# Antibody edits against a Bacteroidota HTH LytTR-type domain-containing protein

The target is an HTH LytTR-type domain-containing protein from Bacteroidota, or possibly one domain of it. Its binding site consists mostly of strands, with a few loop residues. The binder is an antibody Fv with a heavy chain (HC) and a light chain (LC).

Target sequence: MTTDLALEYIRGRACELCYGKEYTIRFRHFVLQPHESRMIDGHNQFFILVEPYCLIRVESATAIFDLSEDKANELEYEHRGTIVLLNQSVFLNHARFIQVIPKICTPCP

Starting Fv: VH: EVKLVESGGGLVKPGGSLKLSCTASGITFSKYYMSWVRQIPEKRLEWVASINRDGYAYYPDSVKGRFTISRDNVRNILYLQMSSLRSEDTALYYCARDLILDYWGQGTLVTVSS VL: DIVMTQAAFSNPVTLGTSASISCRSTKSVMDSDGDSYLYWYLQKPGQSPQLLIYQASNRFSGVPDRFSSSGSGTDFTLRISRVEAEDVGVYYCAQGYQLPLTFGGGTKLEIK

Predicted structure:
């Protein structure tokens, strides 16, 4: 997902998740060694994968982003709860996200 | 209340196979990673396997190729198929919820001995 | 793999006093935001492990506030104020920064 599309998606999604208009966004950049798996905590918040690199797998318990040939076409950009990043390449690789954190849980009008 | 109950442990000869089960209740099972962790009495805990909702599995090198984790999301059962067992696989095997291992079962003992 | 190191025993403690348990990792388990992916578990005698502390400083649900954890990067300390008889057991640290998940060897807390 491009960064501009992600920002628009976040506005609608924050309303659905009871974040209202009061939320913080942070740009996150993870650097992964060859074949490294990283775990990140997405509980009580969500992460949107942006500008994805080749050979990066991102998964949570309910969503997967993976473009490898041996997988179904999994293109889910939003991740919550326990998140696993996997560098599927033999090179240093990157995963970029927008992290969305509620300030106050209020319903949208 | 989260409840995890392991079964299927026992005595097995080296080179043999065994299948462990873990029945989960009190959770929406399909919303979580599930894990197996083992412990030699009075020794280190060792992570053995984890699996996502859709069956994508992770293993350490010590068991990769010999152990297979799987799950039945309809019956809420986690499995560990162990093959090519070695004496160093002797341990108490725990079922645990998620990758953060926030809830644990009581364990089932696997003994690999000639 | 990230190796987690703990001393096998703490000094025996008197009920009602404080105890400290140390954990070290061979690689930083801290992300770019300063969050450390370090976990503490307690295994009481005859029981399975239970989660006490997640992400270095957060108490898991139902854990008393006399348990706290400090440190960052590679050096971490679990502190137990006003130790009670039920606190006896083996305390494990673990890293949830990368796979494979790895645990320390455990530190046994004993009461005088």
């Amino acid at each position: 997902m491009t960064t501009d599309l992600a920002l628009e998606y976040i506005r609608g999604r924050a309303c659905e998740l009871c974040y209202g208009k009061e939320y913080t966004i942070r740009f996150r950049h993870f650097v992964l060694q060859p074949h490294e798996s990283r775990m990140i905590d997405g509980h009580n918040q969500f992460f949107i994968l942006v500008e994805p690199y080749c050979l990066i797998r991102v998964e949570s318990a309910t969503a997967i982003f993976d473009l490898s040939e041996d997988k179904a076409n999994e293109l889910e950009y939003e991740h919550r709860g326990t998140i696993v990043l996997l560098n599927q390449s033999v090179f240093l690789n990157h995963a970029r996200f927008i992290q969305v954190i509620p300030k106050i849980c209020t319903p949208c009008p | 209340e989260v409840k995890l109950v392991e079964s299927g442990g026992g005595l097995v000869k080296p080179g043999g196979s065994l299948k462990l089960s873990c029945t989960a209740s009190g959770i929406t099972f399909s919303k979580y990673y599930m894990s197996w962790v083992r412990q030699i009495p009075e020794k280190r805990l060792e992570w053995v396997a984890s699996i996502n909702r859709d069956g994508y599995a992770y293993y350490p090198d010590s068991v990769k190729g010999r152990f297979t984790i799987s799950r039945d999301n309809v019956r809420n059962i986690l499995y560990l198929q162990m093959s090519s067992l070695r004496s160093e696989d002797t341990a108490l095997y725990y079922c645990a919820r998620d990758l953060i291992l926030d809830y644990w079962g009581q364990g089932t003992l696997v003994t690999v001995s000639s | 793999d990230i190796v987690m190191t703990q001393a096998a025993f703490s000094n025996p403690v008197t009920l009602g006093t404080s105890a400290s348990i140390s954990c070290r990792s061979t690689k930083s388990v801290m992300d770019s935001d300063g969050d450390s992916y370090l976990y503490w578990y307690l295994q009481k005698p005859g029981q399975s492990p239970q989660l006490l502390i997640y992400q270095a400083s957060n108490r898991f649900s139902g854990v008393p506030d006399r348990f706290s954890s400090s440190g960052s990067g590679t050096d971490f300390t679990l502190r137990i104020s006003r130790v009670e008889a039920e606190d006896v057991g083996v305390y494990y640290c673990a890293q949830g920064y990368q796979l494979p998940l790895t645990f320390g060897g455990g530190t046994k807390l004993e009461i005088k």

Numbering is sequential along each chain, not by an antibody scheme. All structures and binding effects described here are computed, not measured. Each variant is compared with the template, the best design up to that point.

## LC Asp33Leu

LC Asp33, in CDR-L1, forms salt bridges with target Arg26 and Arg28. With leucine there, predicted affinity is far lower, and the template stays. No reliable pose emerges, so any reason is tentative, but a bulky nonpolar group probably sits poorly beside these arginines.

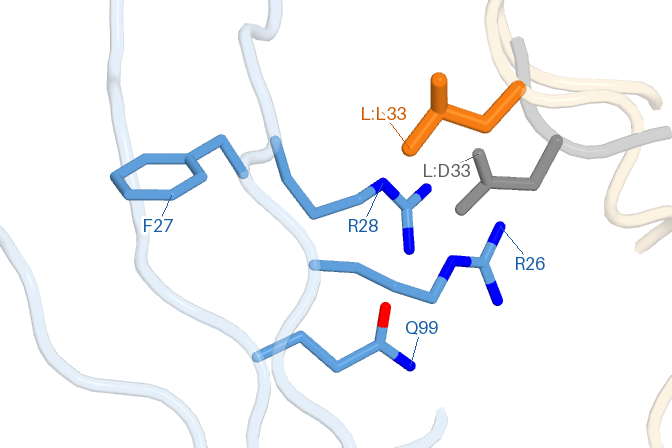
LC Asp33Leu near target Arg26 and Arg28, with the old side chain gray, the new one orange and target residues blue. Each close-up shows one of several predicted models, with close polar atoms joined by dashes; the discussion ignores those that don't recur across predictions.

## LC Asp31Tyr

In the same loop, LC Asp31 pairs with target Arg28. Tyrosine gives a much lower predicted affinity and is not kept. The complex cannot be modelled with confidence; lost charge, added bulk or both may be responsible.

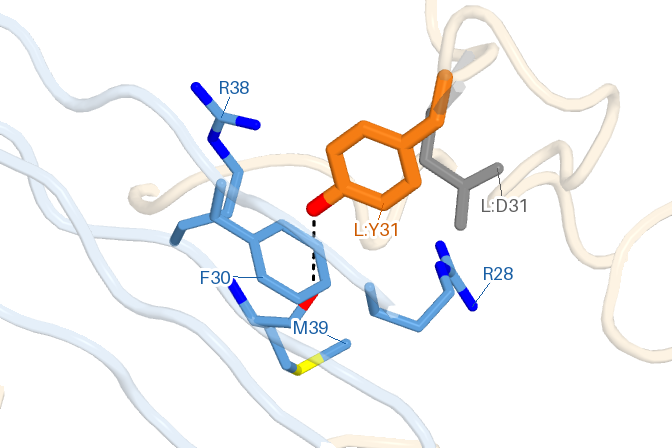
LC Asp31Tyr with target Arg28, Phe30, Arg38 and Met39.

## HC Tyr56Ser

HC Tyr56, in CDR-H2, lies against target Arg57. Predicted affinity is higher with serine, and this variant becomes the template. Ser56 hydrogen-bonds to Arg57, and HC Asp54 gains a salt bridge to it, although HC Tyr33 and Asn52 lose some contacts. Removing the ring probably opens the arginine to polar partners.

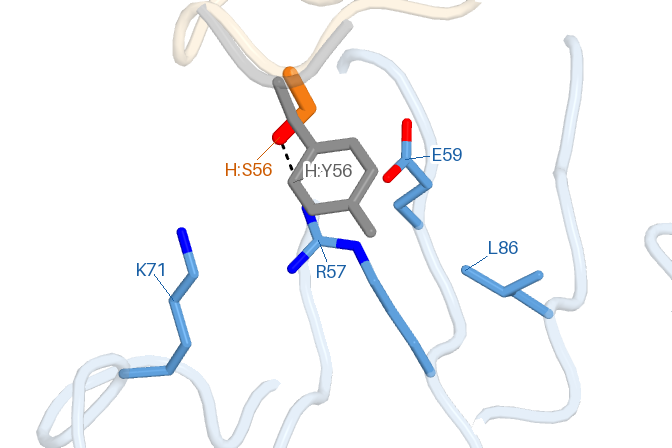
HC Tyr56Ser with target Arg57 and Glu59.

## HC Lys31Glu + HC Leu99Met

HC Lys31, in CDR-H1, only grazes target Ala61, while HC Leu99, in CDR-H3, rests against target Met39 and Thr82. The pair raises predicted affinity, and both edits enter the template. Each new residue keeps its predecessor's contacts, and LC Tyr39 gains a hydrogen bond to target Asp41. These contacts do little to explain the gain, and neither edit can be credited alone.

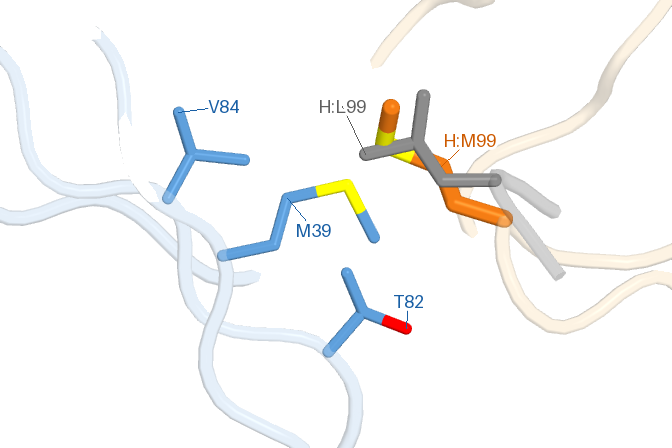
HC Leu99Met with target Met39, Thr82 and Val84.

## LC Tyr97Arg

LC Tyr97, in CDR-L3, lies along target Arg38, and its backbone hydrogen-bonds to that residue and to the backbone of target Met39. Arginine lowers predicted affinity, so tyrosine stays. The hydrogen bonds disappear, and the new positive charge sits close to Arg38. Repulsion plausibly unsettles the loop, since LC Leu99 also leaves Met39.

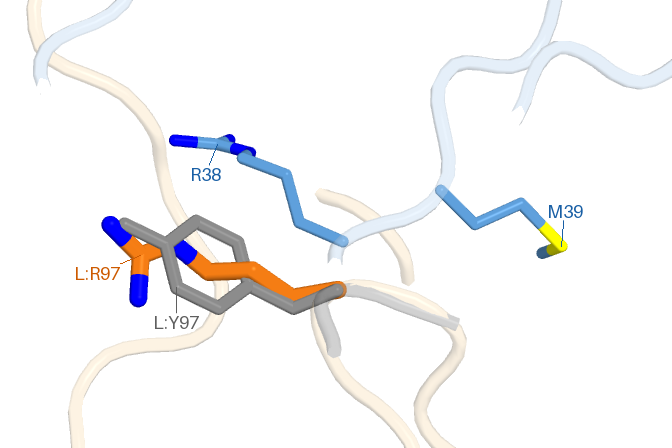
LC Tyr97Arg with target Arg38 and Met39.

## LC Gln98His

LC Gln98 makes only slight contact with target Glu36, Ser37 and Arg38. Histidine leaves predicted affinity about the same and is not adopted. It hydrogen-bonds to Glu36 and leans on Arg38, but these contacts may merely replace favorable ones with water.

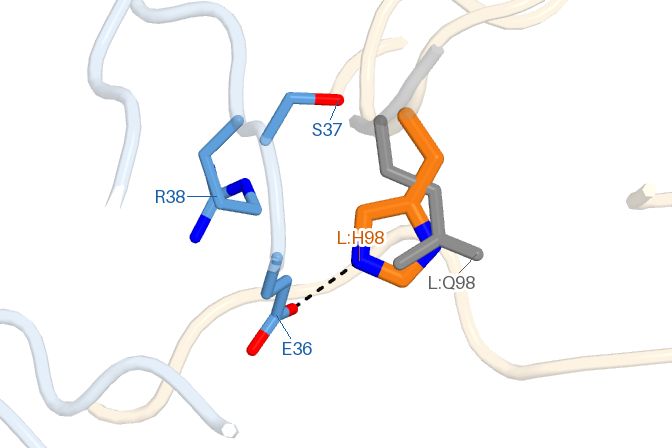
LC Gln98His with target Glu36, Ser37 and Arg38.

## HC Ser56Gln

HC Ser56 hydrogen-bonds to target Arg57. With glutamine, predicted affinity is essentially unchanged, and serine remains. Gln56 preserves the bond and also reaches target Glu59, suggesting that a polar partner for Arg57 matters more than side-chain length.

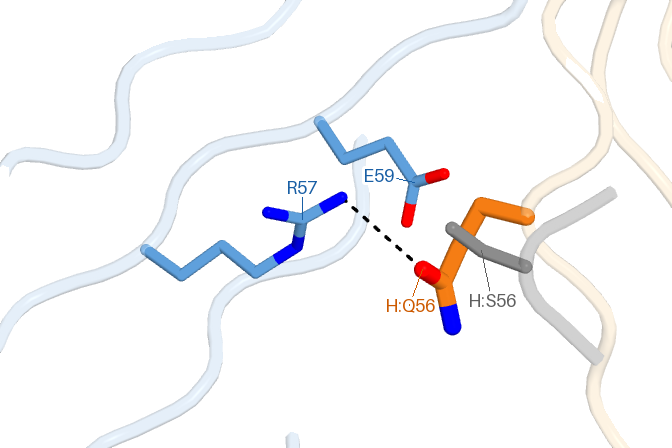
HC Ser56Gln with target Arg57 and Glu59.

## HC Tyr33Lys

HC Tyr33, in CDR-H1, hydrogen-bonds to target Glu59 and covers it along with Ser60, Thr82 and Val84. Predicted affinity is lower for the lysine variant, which is set aside. Lys33 bonds to the backbone of Glu59 without forming a salt bridge, and contacts only Ser60 and Thr82 otherwise. HC Asn52 and Arg53 also lose hydrogen bonds. A flexible chain probably cannot replace the broad ring.

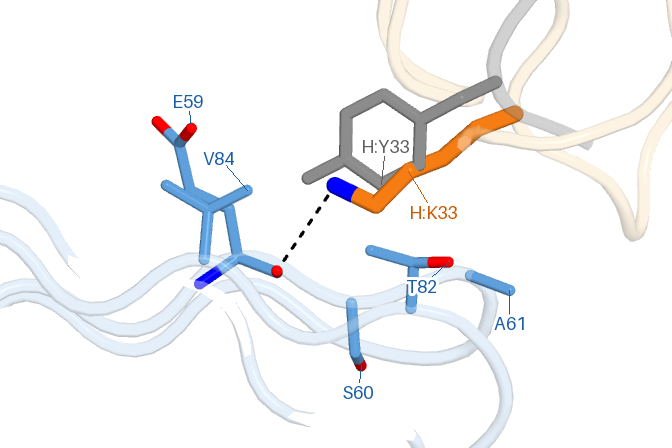
HC Tyr33Lys with target Glu59, Ser60, Thr82 and Val84.

## LC Asp33Gly

In the current template, LC Asp33 forms a salt bridge with target Arg28, and its backbone hydrogen-bonds to target Arg26. Glycine makes little difference to predicted affinity and is not carried forward. The backbone bond survives while the salt bridge goes. The charge thus appears dispensable, and the earlier leucine result more likely reflects nonpolar bulk.

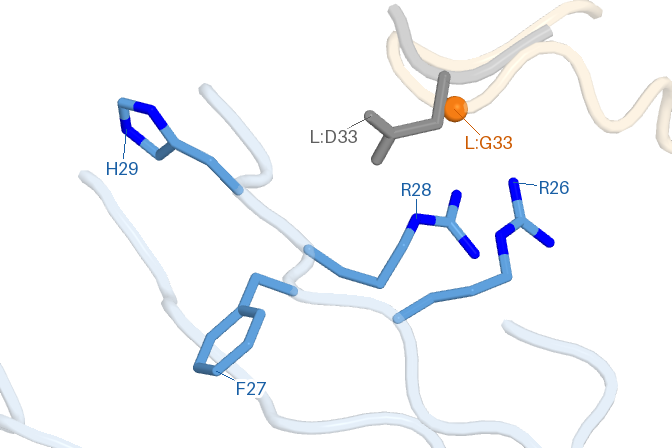
LC Asp33Gly with target Arg26 and Arg28.

## HC Tyr32Val

HC Tyr32 just brushes target Ala61. Predicted affinity holds level with valine, and the template is retained. Val32 is equally peripheral, so this side chain probably contributes little to the interface.

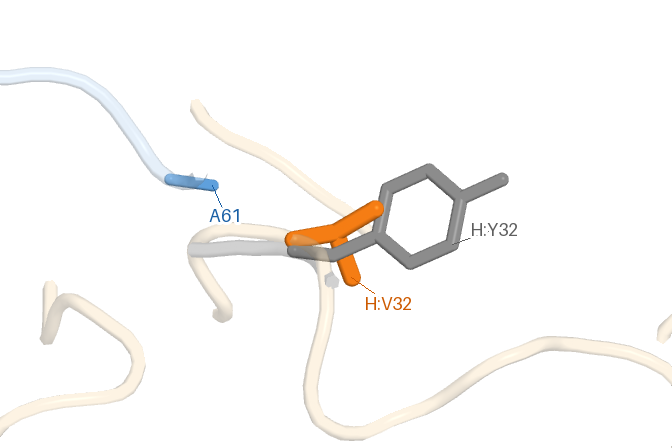
HC Tyr32Val with target Ala61.

## HC Arg53Ala

HC Arg53, in CDR-H2, contacts target Ala61 and hydrogen-bonds to its backbone. Alanine yields higher predicted affinity and joins the template. Ala53 bonds to Ala61 backbone to backbone, while HC Tyr33 and Asn52 gain contact with that residue, although HC Met99 loses touch with target Met39. The small side chain likely lets the binder settle closer to this target loop.

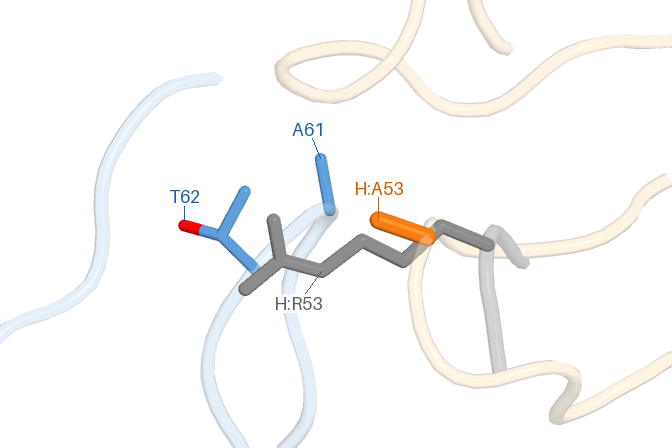
HC Arg53Ala with target Ala61 and Thr62.

## HC Ser30Arg + HC Tyr33Gly

HC Ser30 grazes target Thr62; HC Tyr33 hydrogen-bonds to target Glu59 and also lies against Ser60, Ala61 and Thr82. Together, the edits leave predicted affinity far lower, and both are dropped. Neither new residue holds a stable contact, and HC Asn52 loses its grip on target Glu59 through Ala61. Loss of the ring is a likely cause, given Tyr33Lys, but the edits are not separated.

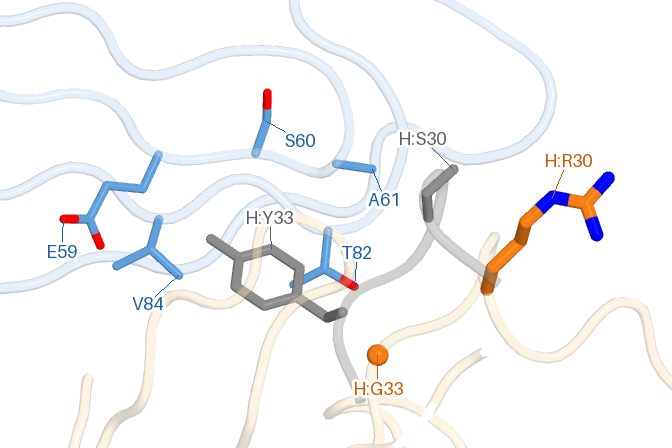
HC Tyr33Gly + HC Ser30Arg with target Glu59, Ser60, Ala61 and Thr82.

## HC Asp54Leu

HC Asp54 now makes only glancing contact with target Ala61, Thr62 and Ile64. Predicted affinity is comparable with leucine, so aspartate stays. Leu54 nestles against target Thr62, Ala63 and Ile64, a reasonable setting for a nonpolar group, yet the added contact brings no evident benefit.

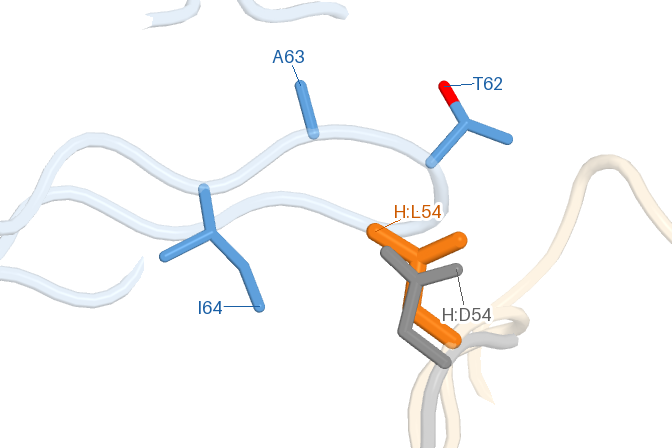
HC Asp54Leu with target Thr62, Ala63 and Ile64.

## LC Leu99Gln

LC Leu99, in CDR-L3, sits against target Met39. Predicted affinity falls steeply with glutamine, and leucine is kept. Gln99 leaves Met39 and only skims target Ser37 and Val84. Elsewhere, HC Ser56 loses its bond to target Arg57, and LC Tyr37 and Gln55 lose contact with target Asp41. A polar amide probably makes a poor partner for the hydrophobic methionine.

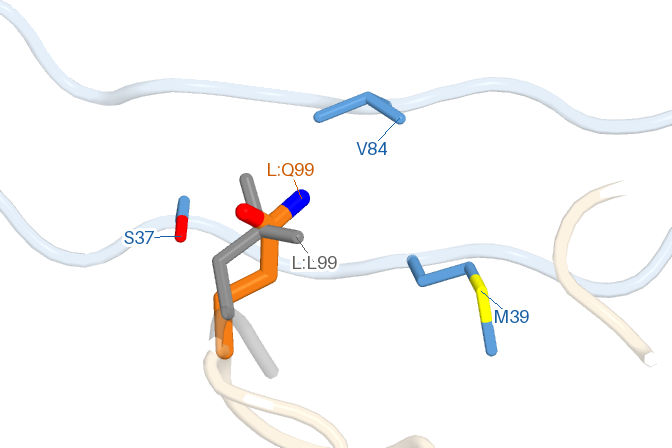
LC Leu99Gln with target Ser37, Met39 and Val84.

## HC Ser30Asn + HC Asp54Leu

HC Ser30 and Asp54 both lightly touch target Thr62, with Asp54 also near Ala61 and Ile64. The combination has about the same predicted affinity as the template and does not replace it. Asn30 remains marginal, and Leu54 again meets target Thr62, Ala63 and Ile64. Since leucine alone is neutral, asparagine appears to add little.

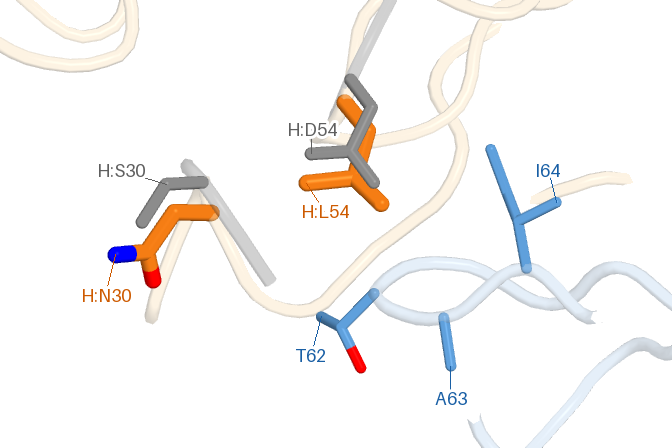
HC Asp54Leu + HC Ser30Asn with target Thr62, Ala63 and Ile64.

## HC Ala53Trp + HC Met99Gln

HC Ala53 shares a backbone hydrogen bond with target Ala61, and HC Met99 contacts target Thr82. This variant has much lower predicted affinity and is discarded. Trp53 hydrogen-bonds to the backbone of target Ser60 and Ala61 and spreads over Ala61, Ala63 and Ile64, while Gln99 contacts target Met39 and Thr82. However, HC Tyr33 and Asn52 lose contact with Ala61. The large ring may displace its neighbors, or the amide may be ill suited to Met39; either edit could be responsible.

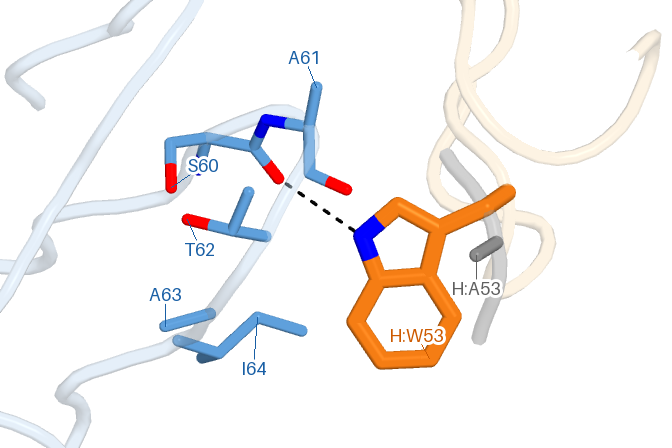
HC Ala53Trp with target Ser60, Ala61, Ala63 and Ile64.

## HC Thr28Ala

HC Thr28, in CDR-H1, has no consistent contact with the target. Alanine leaves predicted affinity roughly where it was, and the template stands. Ala28 likewise makes no lasting contact, which probably explains the indifference.

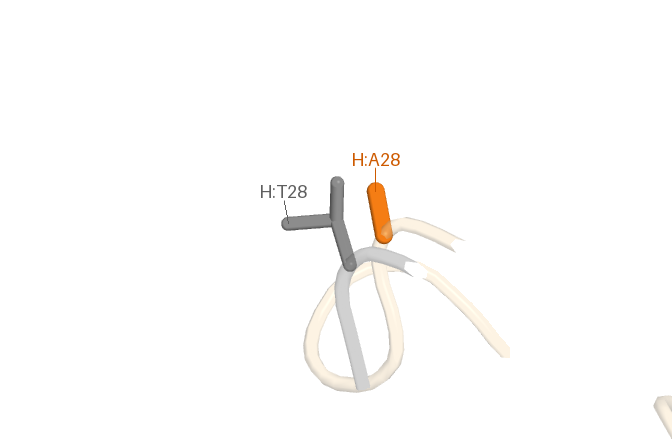
HC Thr28Ala, with no target residue near enough to be drawn.

## The resulting design

The best design carries HC Lys31Glu + Arg53Ala + Tyr56Ser + Leu99Met, with the LC unchanged. Its predicted affinity is far higher than that of the starting Fv, and its interface is modelled with confidence.

Final Fv: VH: EVKLVESGGGLVKPGGSLKLSCTASGITFSEYYMSWVRQIPEKRLEWVASINADGSAYYPDSVKGRFTISRDNVRNILYLQMSSLRSEDTALYYCARDMILDYWGQGTLVTVSS VL: DIVMTQAAFSNPVTLGTSASISCRSTKSVMDSDGDSYLYWYLQKPGQSPQLLIYQASNRFSGVPDRFSSSGSGTDFTLRISRVEAEDVGVYYCAQGYQLPLTFGGGTKLEIK

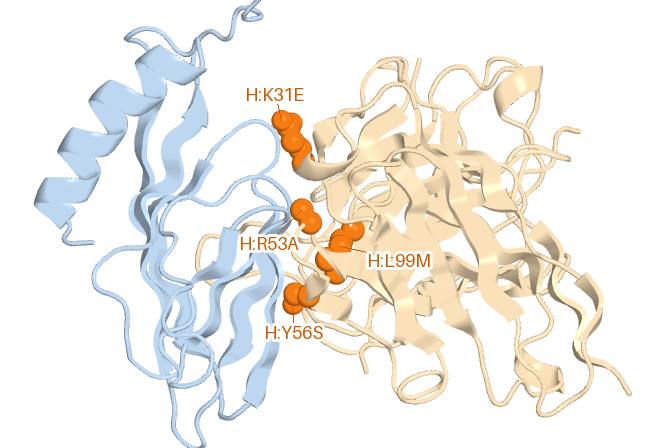
The whole final complex, with the target pale blue, the binder pale orange and side chains that differ from the start as orange spheres.

## What this target wants from a binder

On the HC side, the predictions favor tyrosine at HC 33 against target Glu59 and its neighbors, a small residue at HC 53 beside target Ala61, and a polar serine or glutamine at HC 56 for target Arg57. Glutamate at HC 31 and methionine at HC 99 are supported only as a pair. HC Tyr58 and Asp98 also hydrogen-bond to the target in the model but remain untested.

On the LC side, they favor aspartate at LC 31 for target Arg28, tyrosine at LC 97 along target Arg38, and hydrophobic leucine at LC 99 against target Met39. LC 33 accepts aspartate or glycine.

The predictions argue against leucine at LC 33, tyrosine at LC 31, a positive charge facing target Arg38, a polar amide at LC 99, and removing the ring at HC 33. The edits tried at HC 28, 32 and 54 and LC 98 change little, even where they add contacts.